# Fitting a helical minibinder to a STAS domain

The binding site on this STAS domain-containing protein from Methylocystaceae is largely helical, with aliphatic side chains interspersed among amides, hydroxyls and a few charges. A binder has to cover the hydrocarbon while leaving the polar groups a partner or access to water. Here variants of an 83-residue minibinder are each compared with the parent, the best design up to that point. Nothing has been tested at the bench: structures and effects on binding alike are computed predictions.

Target sequence: MITVRLPEILDIRAASPLAAELLHARGNPLTIDASDVAKVGTQCIQVLLSAHATWTADGLPLNVAHPSETLLDALETLGIPFTKISEQESAK

Starting binder: MSEETLQEYENWVIIFKFLYNAVRKRRAKGITEKLKEAAILEMKFMIKLMKKFLEENKDLEPEKRKTVEKMIKLLEEEIKKLQ

Modelled complex:
Amino acid sequence: MITVRLPEILDIRAASPLAAELLHARGNPLTIDASDVAKVGTQCIQVLLSAHATWTADGLPLNVAHPSETLLDALETLGIPFTKISEQESAK
Amino acid sequence: MSEETLQEYENWVIIFKFLYNAVRKRRAKGITEKLKEAAILEMKFMIKLMKKFLEENKDLEPEKRKTVEKMIKLLEEEIKKLQ
Repeated sequence: MITVRLPEILDIRAASPLAAELLHARGNPLTIDASDVAKVGTQCIQVLLSAHATWTADGLPLNVAHPSETLLDALETLGIPFTKISEQESAK
Repeated sequence: MSEETLQEYENWVIIFKFLYNAVRKRRAKGITEKLKEAAILEMKFMIKLMKKFLEENKDLEPEKRKTVEKMIKLLEEEIKKLQ
């Protein structure tokens, strides 16, 4: 089990480091702690979508824990169900 | 080309590799209808964002623009294979 904590600011400058960190965790069940997210851009949301697709293809779980209201609002605005970035709904 | 445009381009290359590899692996192994619909949605969303990136970043170098256009076409082809 690997846990990755998302930073407060997920803008264009965070997208590549986030993708690299998630790629380094590949091959393991993954929990993403999203409690601190206060700003999120579309490239970082696409990284999360792509990571979920990658873990699904590997047959391993990826769960987003403690999603902040900002992250949830961004997903809703884009019409993206939370289940597209997480295997299970997070317990708050 | 601005540093921001280059950073966004490099991000798209990485994000594309994530999505494209995952979709192709699932298609090769057999994919449920629910997962097929999810993959199509993710690819359509990425295509939309990449096209917007090309429209908003006219300073992108021609070779990199062609690369983004090729990534879009590859995603469009994968969508057709899943449909």

## p.Ile15Ser

Serine replaces the binder's Ile15, a helix 1 residue that rests against target Gln43, Gln46 and Val47. The edit is predicted to be strongly deleterious, and the parent stays. The mutant cannot be placed reliably on the target, probably because a small hydroxyl side chain cannot supply isoleucine's nonpolar surface.

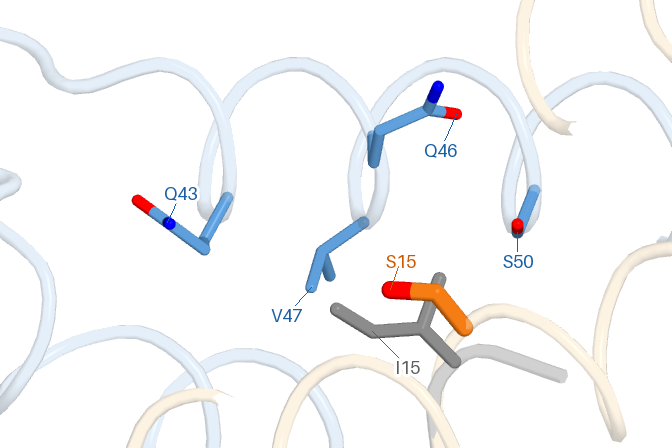
The p.Ile15Ser site, with the old side chain gray, the new one orange, and target Gln43, Gln46, Val47 and Ser50 blue. Here and below, any dashes link polar atoms that lie close in one sampled model; the discussion ignores those that don't recur across predictions.

## p.Lys25Tyr

Binder Lys25, in helix 1, holds its positive charge near target Arg26 and here becomes tyrosine. Predicted binding is weaker, so lysine remains. The tyrosine finds no lasting partner. Removing a repulsion might be expected to help, and the contacts do not explain the loss.

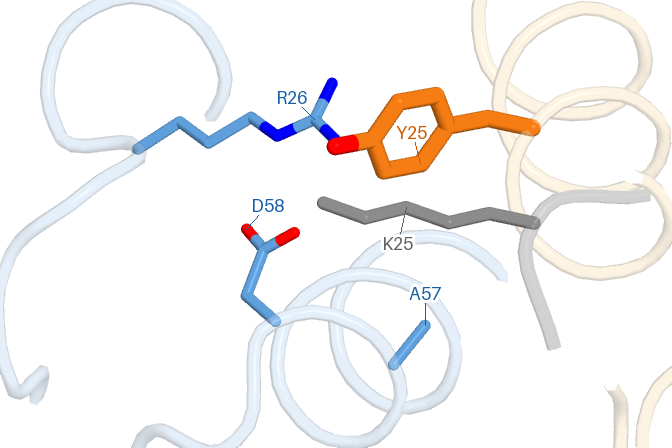
The p.Lys25Tyr edit beside target Arg26, Ala57 and Asp58.

## p.Leu41Phe

In binder helix 2, Leu41 touches target Lys84 and is exchanged for phenylalanine. This is predicted to strengthen binding, and the mutant becomes the parent. The ring keeps the Lys84 contact and also reaches target Ile80, which suggests that it buries more nonpolar surface.

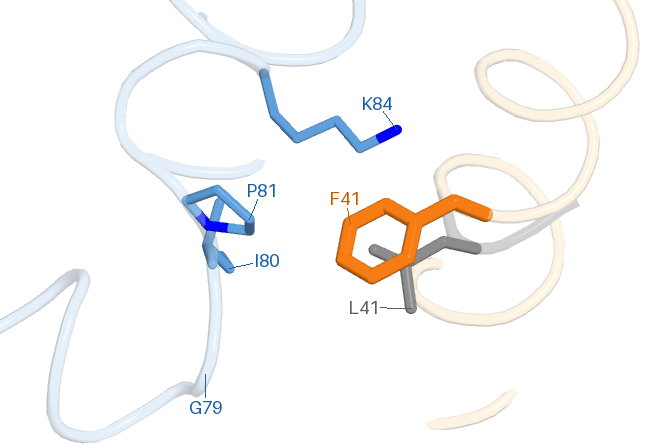
The p.Leu41Phe edit with target Gly79, Ile80, Pro81 and Lys84.

## p.Glu42Leu

The neighboring binder residue, Glu42, lies against target Leu49 and is changed to leucine. Predicted binding is much weaker, and the edit is dropped. Leucine touches the same residue and adds no partner. Its branched end may fit poorly where the more flexible glutamate can turn aside.

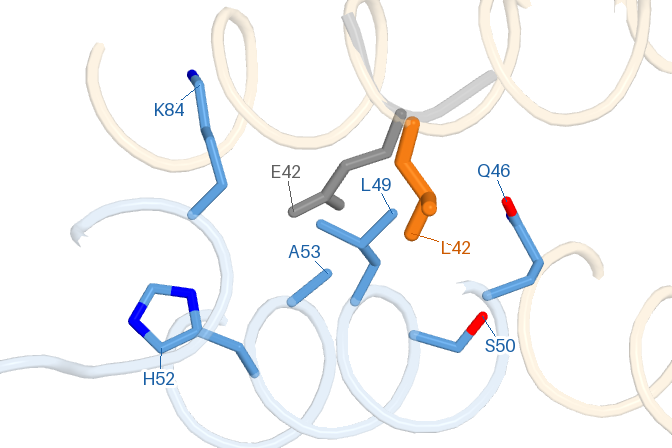
The p.Glu42Leu edit among target Gln46, Leu49, Ser50 and Ala53.

## p.Lys25Glu and p.Arg26Ala

Two helix 1 residues change together. Binder Lys25, near target Arg26, becomes glutamate, while the binder's own Arg26, which touches target Ala57 and hydrogen-bonds to its backbone, becomes alanine. The pair is predicted to be beneficial and is carried forward. Glu25 forms a salt bridge with target Arg26, although it also lies near the like charge of target Asp58, and Ala26 only grazes Ala57. Charge reversal may help, as may removal of the long arginine, but this mutant cannot separate the two.

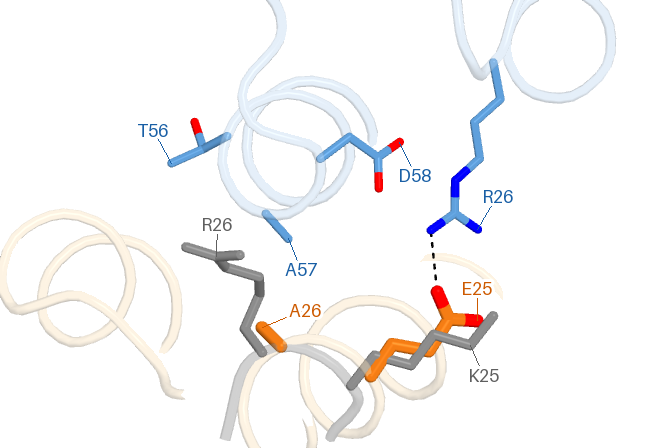
The p.Lys25Glu and p.Arg26Ala edits with target Arg26, Thr56, Ala57 and Asp58.

## p.Phe41Gln

Glutamine takes the place of binder Phe41, which covers target Ile80 and Lys84. The edit is predicted to weaken binding, and phenylalanine is retained. The amide makes no persistent contact, consistent with this patch preferring a large hydrophobic partner.

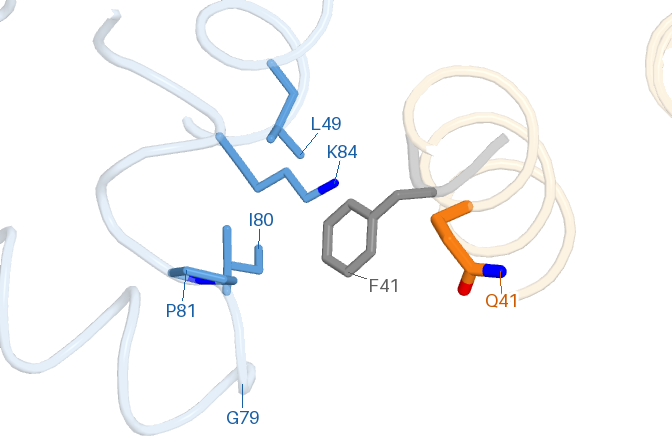
The p.Phe41Gln edit near target Leu49, Ile80, Pro81 and Lys84.

## p.Asn11Tyr and p.Trp12Ser

Binder Asn11, in helix 1, hydrogen-bonds to target Ser16, Gln43 and the backbone of Ile12, and touches Ala15. Beside it, Trp12 lies on target Gln43 and Gln46. With tyrosine and serine in their respective places, predicted binding is far weaker, and neither edit is kept.

Tyr11 touches a broader patch and hydrogen-bonds to Gln46 and the Gln43 backbone, whereas Ser12 has no stable contact. Binder Glu4 and Glu8 lose their hold on the target, while Lys34 and Phe41 gain contacts. The tyrosine may displace the start of helix 1, though losing the tryptophan could also contribute.

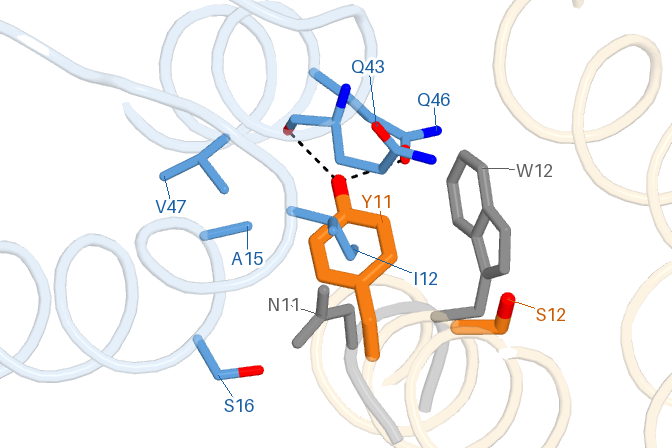
The p.Asn11Tyr and p.Trp12Ser edits facing target Ile12, Ser16, Gln43 and Gln46.

## p.Ile15Gln

Binder Ile15, seated on target Gln43, Gln46 and Val47, now becomes glutamine. This is predicted to weaken binding greatly, so the parent stands. No dependable bound arrangement emerges. Glutamine has the bulk that serine lacks, so the position seems to need isoleucine's nonpolar character or shape as well.

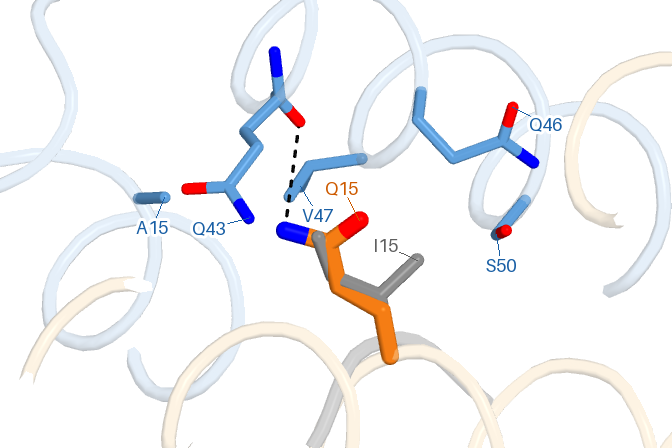
The p.Ile15Gln edit against target Gln43, Gln46 and Val47.

## p.Asn11Asp

Aspartate replaces binder Asn11, the hydrogen-bonding partner of target Ile12, Ser16 and Gln43. The edit is predicted to be severely deleterious and is discarded. The mutant has no convincing placement on the target. Aspartate has nearly the same shape, but its charged side chain cannot donate a hydrogen bond to a backbone carbonyl and is costly to bury, which likely disrupts the network.

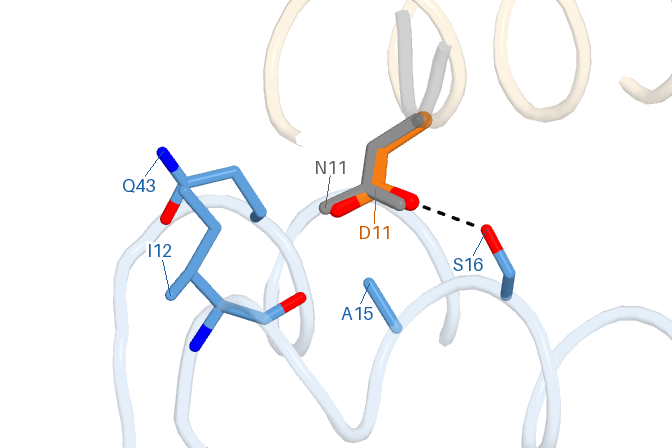
The p.Asn11Asp edit with target Ile12, Ala15, Ser16 and Gln43.

## p.Leu35Ala

Binder Leu35, which meets target Thr56 and Ala57 from helix 2, is shortened to alanine. Predicted binding is stronger, making this mutant the parent. Alanine keeps both contacts, and binder Lys34, Ala38 and Phe41 now reach target Thr56, Ala53 and Leu49, respectively. Binder Glu25 is no longer close to target Asp58, though Met46 loses target Gln46. The smaller side chain plausibly lets this end of the helix settle closer.

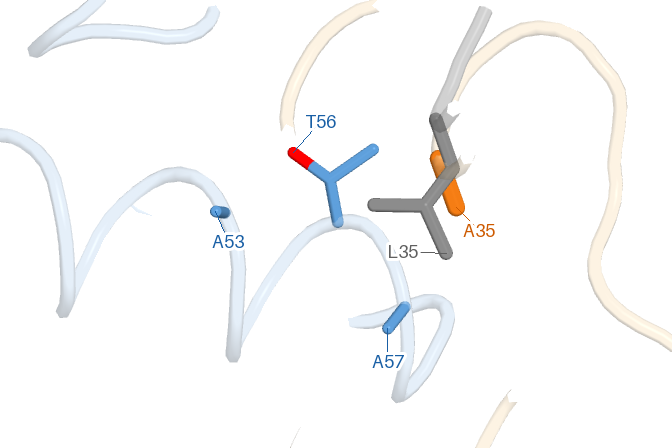
The p.Leu35Ala edit beside target Ala53, Thr56 and Ala57.

## p.Lys34Leu

Leucine is substituted for binder Lys34, a helix 2 residue that touches target Thr56 and forms a salt bridge with Glu87. The edit is predicted to be roughly neutral and is not adopted. Leucine retains only the Thr56 contact, so the ion pair seems to add little, as is common where water competes for the charges.

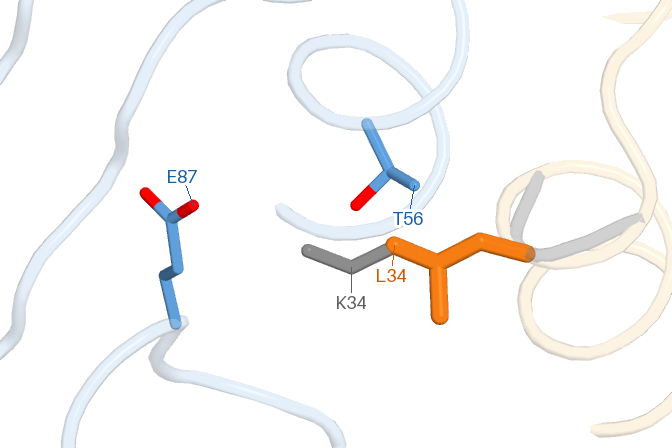
The p.Lys34Leu edit with target Thr56 and Glu87.

## p.Glu25Tyr

Binder Glu25, paired with target Arg26, is changed to tyrosine. Predicted binding is about the same, and glutamate stays. The ring merely brushes Arg26, while binder Glu42 gains hydrogen bonds to target Gln46 and the Ser50 backbone. Either these compensate or the salt bridge is worth little, a reason not to credit it alone for the earlier paired edits.

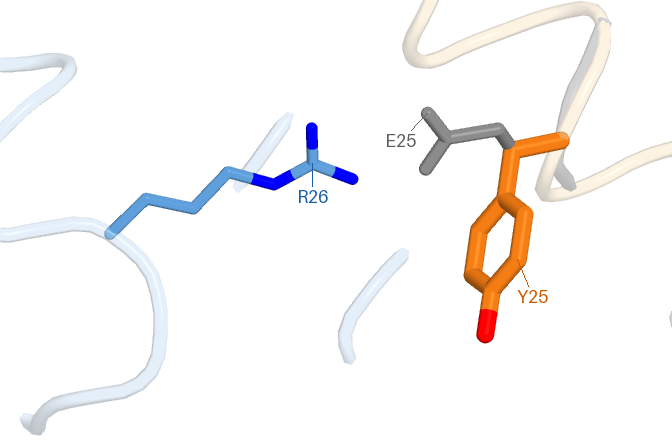
The p.Glu25Tyr edit next to target Arg26.

## p.Glu42Ala

In the current parent, binder Glu42 touches target Leu49 and Ser50 and hydrogen-bonds to the latter. Trimming it to alanine is predicted to be beneficial, and the edit is kept. Ala42 still meets Leu49, and both it and binder Met46 make backbone hydrogen bonds to target Gln46. The binder's Leu49 shifts from target Gln46 to Thr42, and its Ile14 leaves target Ser16. A methyl group probably allows the helix 2 backbone a closer approach.

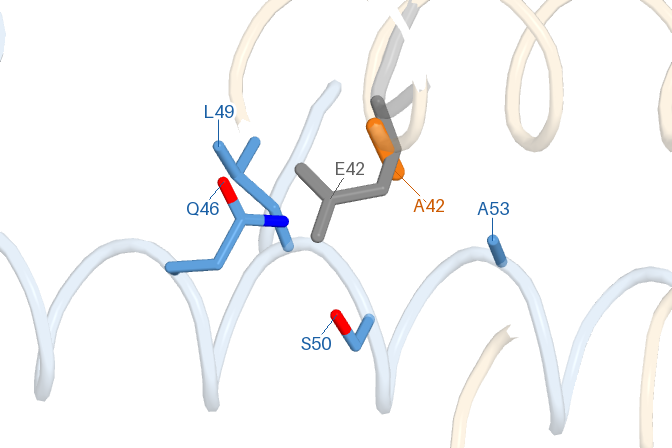
The p.Glu42Ala edit facing target Gln46, Leu49, Ser50 and Ala53.

## p.Leu19Lys

Binder Leu19, in helix 1, leans on target Ser50 and becomes lysine. The predicted effect is about neutral, leaving the parent in place. Lysine preserves the contact, perhaps through its methylene chain, although binder Phe18 loses touch with target Ala19 and Leu22.

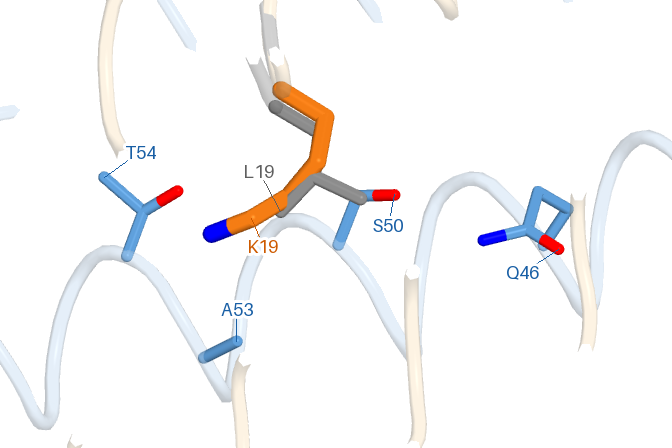
The p.Leu19Lys edit near target Gln46, Ser50, Ala53 and Thr54.

## p.Ala42Leu

Leucine replaces binder Ala42, which touches target Leu49 and bonds through its backbone to Gln46. The edit is predicted to weaken binding sharply, and alanine remains. Leucine keeps those contacts and adds target Ser50 and Ala53, and binder Lys29 pairs with target Asp58. However, binder Asn11 loses its bond to target Ser16, and Phe18 loses target Ala19 and Leu22. Leucine may act as a wedge, gaining local contact while unseating helix 1.

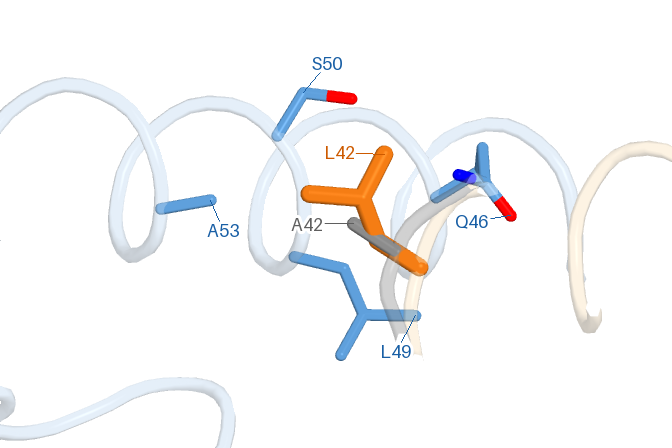
The p.Ala42Leu edit among target Gln46, Leu49, Ser50 and Ala53.

## p.Trp12His

Binder Trp12, lying across target Gln43 and Gln46, becomes histidine. Predicted binding is essentially unchanged, and the parent is retained. Histidine hydrogen-bonds to Gln43, while binder Phe45 trades target Leu78 for Gln46. The polar bond may offset the smaller ring's lost packing.

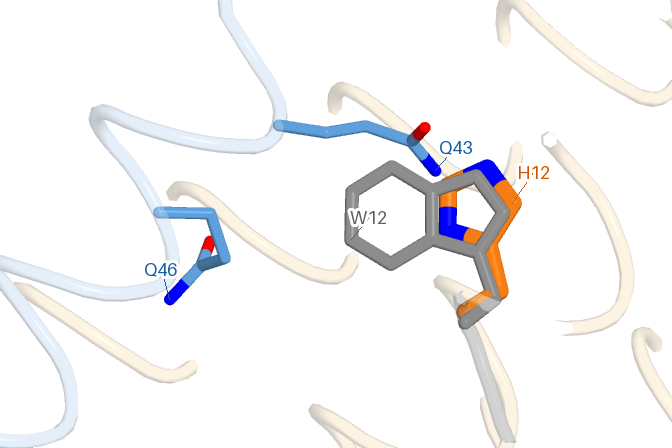
The p.Trp12His edit with target Gln43 and Gln46.

## The resulting design

The best design carries p.Lys25Glu, p.Arg26Ala, p.Leu35Ala, p.Leu41Phe and p.Glu42Ala. Its predicted binding is much stronger than that of the starting binder, and its interface is modelled with confidence.

Final binder: MSEETLQEYENWVIIFKFLYNAVREARAKGITEKAKEAAIFAMKFMIKLMKKFLEENKDLEPEKRKTVEKMIKLLEEEIKKLQ

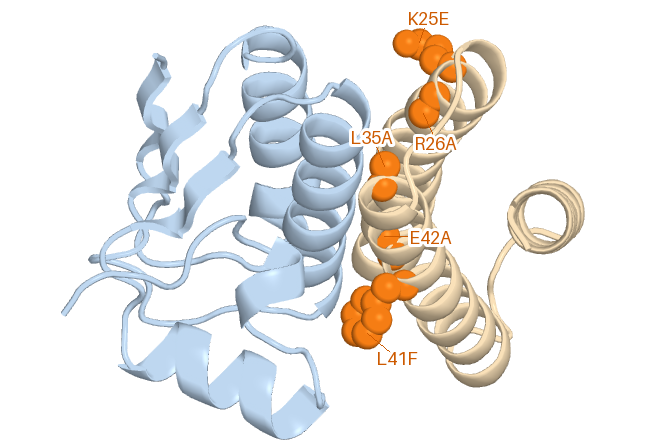
The final complex, with the target pale blue, the binder pale orange, and side chains that differ from the start as orange spheres.

## What this target asks of a binder

On binder helix 1, the predictions favor asparagine at position 11, to bond with target Ile12, Ser16 and Gln43, and hydrophobic isoleucine at 15, against target Gln43, Gln46 and Val47. On helix 2, they favor phenylalanine at 41, reaching target Ile80, and alanines at 35 and 42, where close approach seems to matter more than side-chain surface. Binder Phe18 and Phe45 also cover nonpolar patches, but no edit probes them.

Binder positions 12, 19 and 34 tolerate histidine, lysine and leucine, respectively, and the salt bridges from 25 and 34 each appear dispensable. The predictions argue most against a polar residue at 15, aspartate at 11, tyrosine at 11 together with serine at 12, and leucine at 42, and less strongly against glutamine at 41. Added local contacts seem a poor trade when they disturb the seating of helix 1.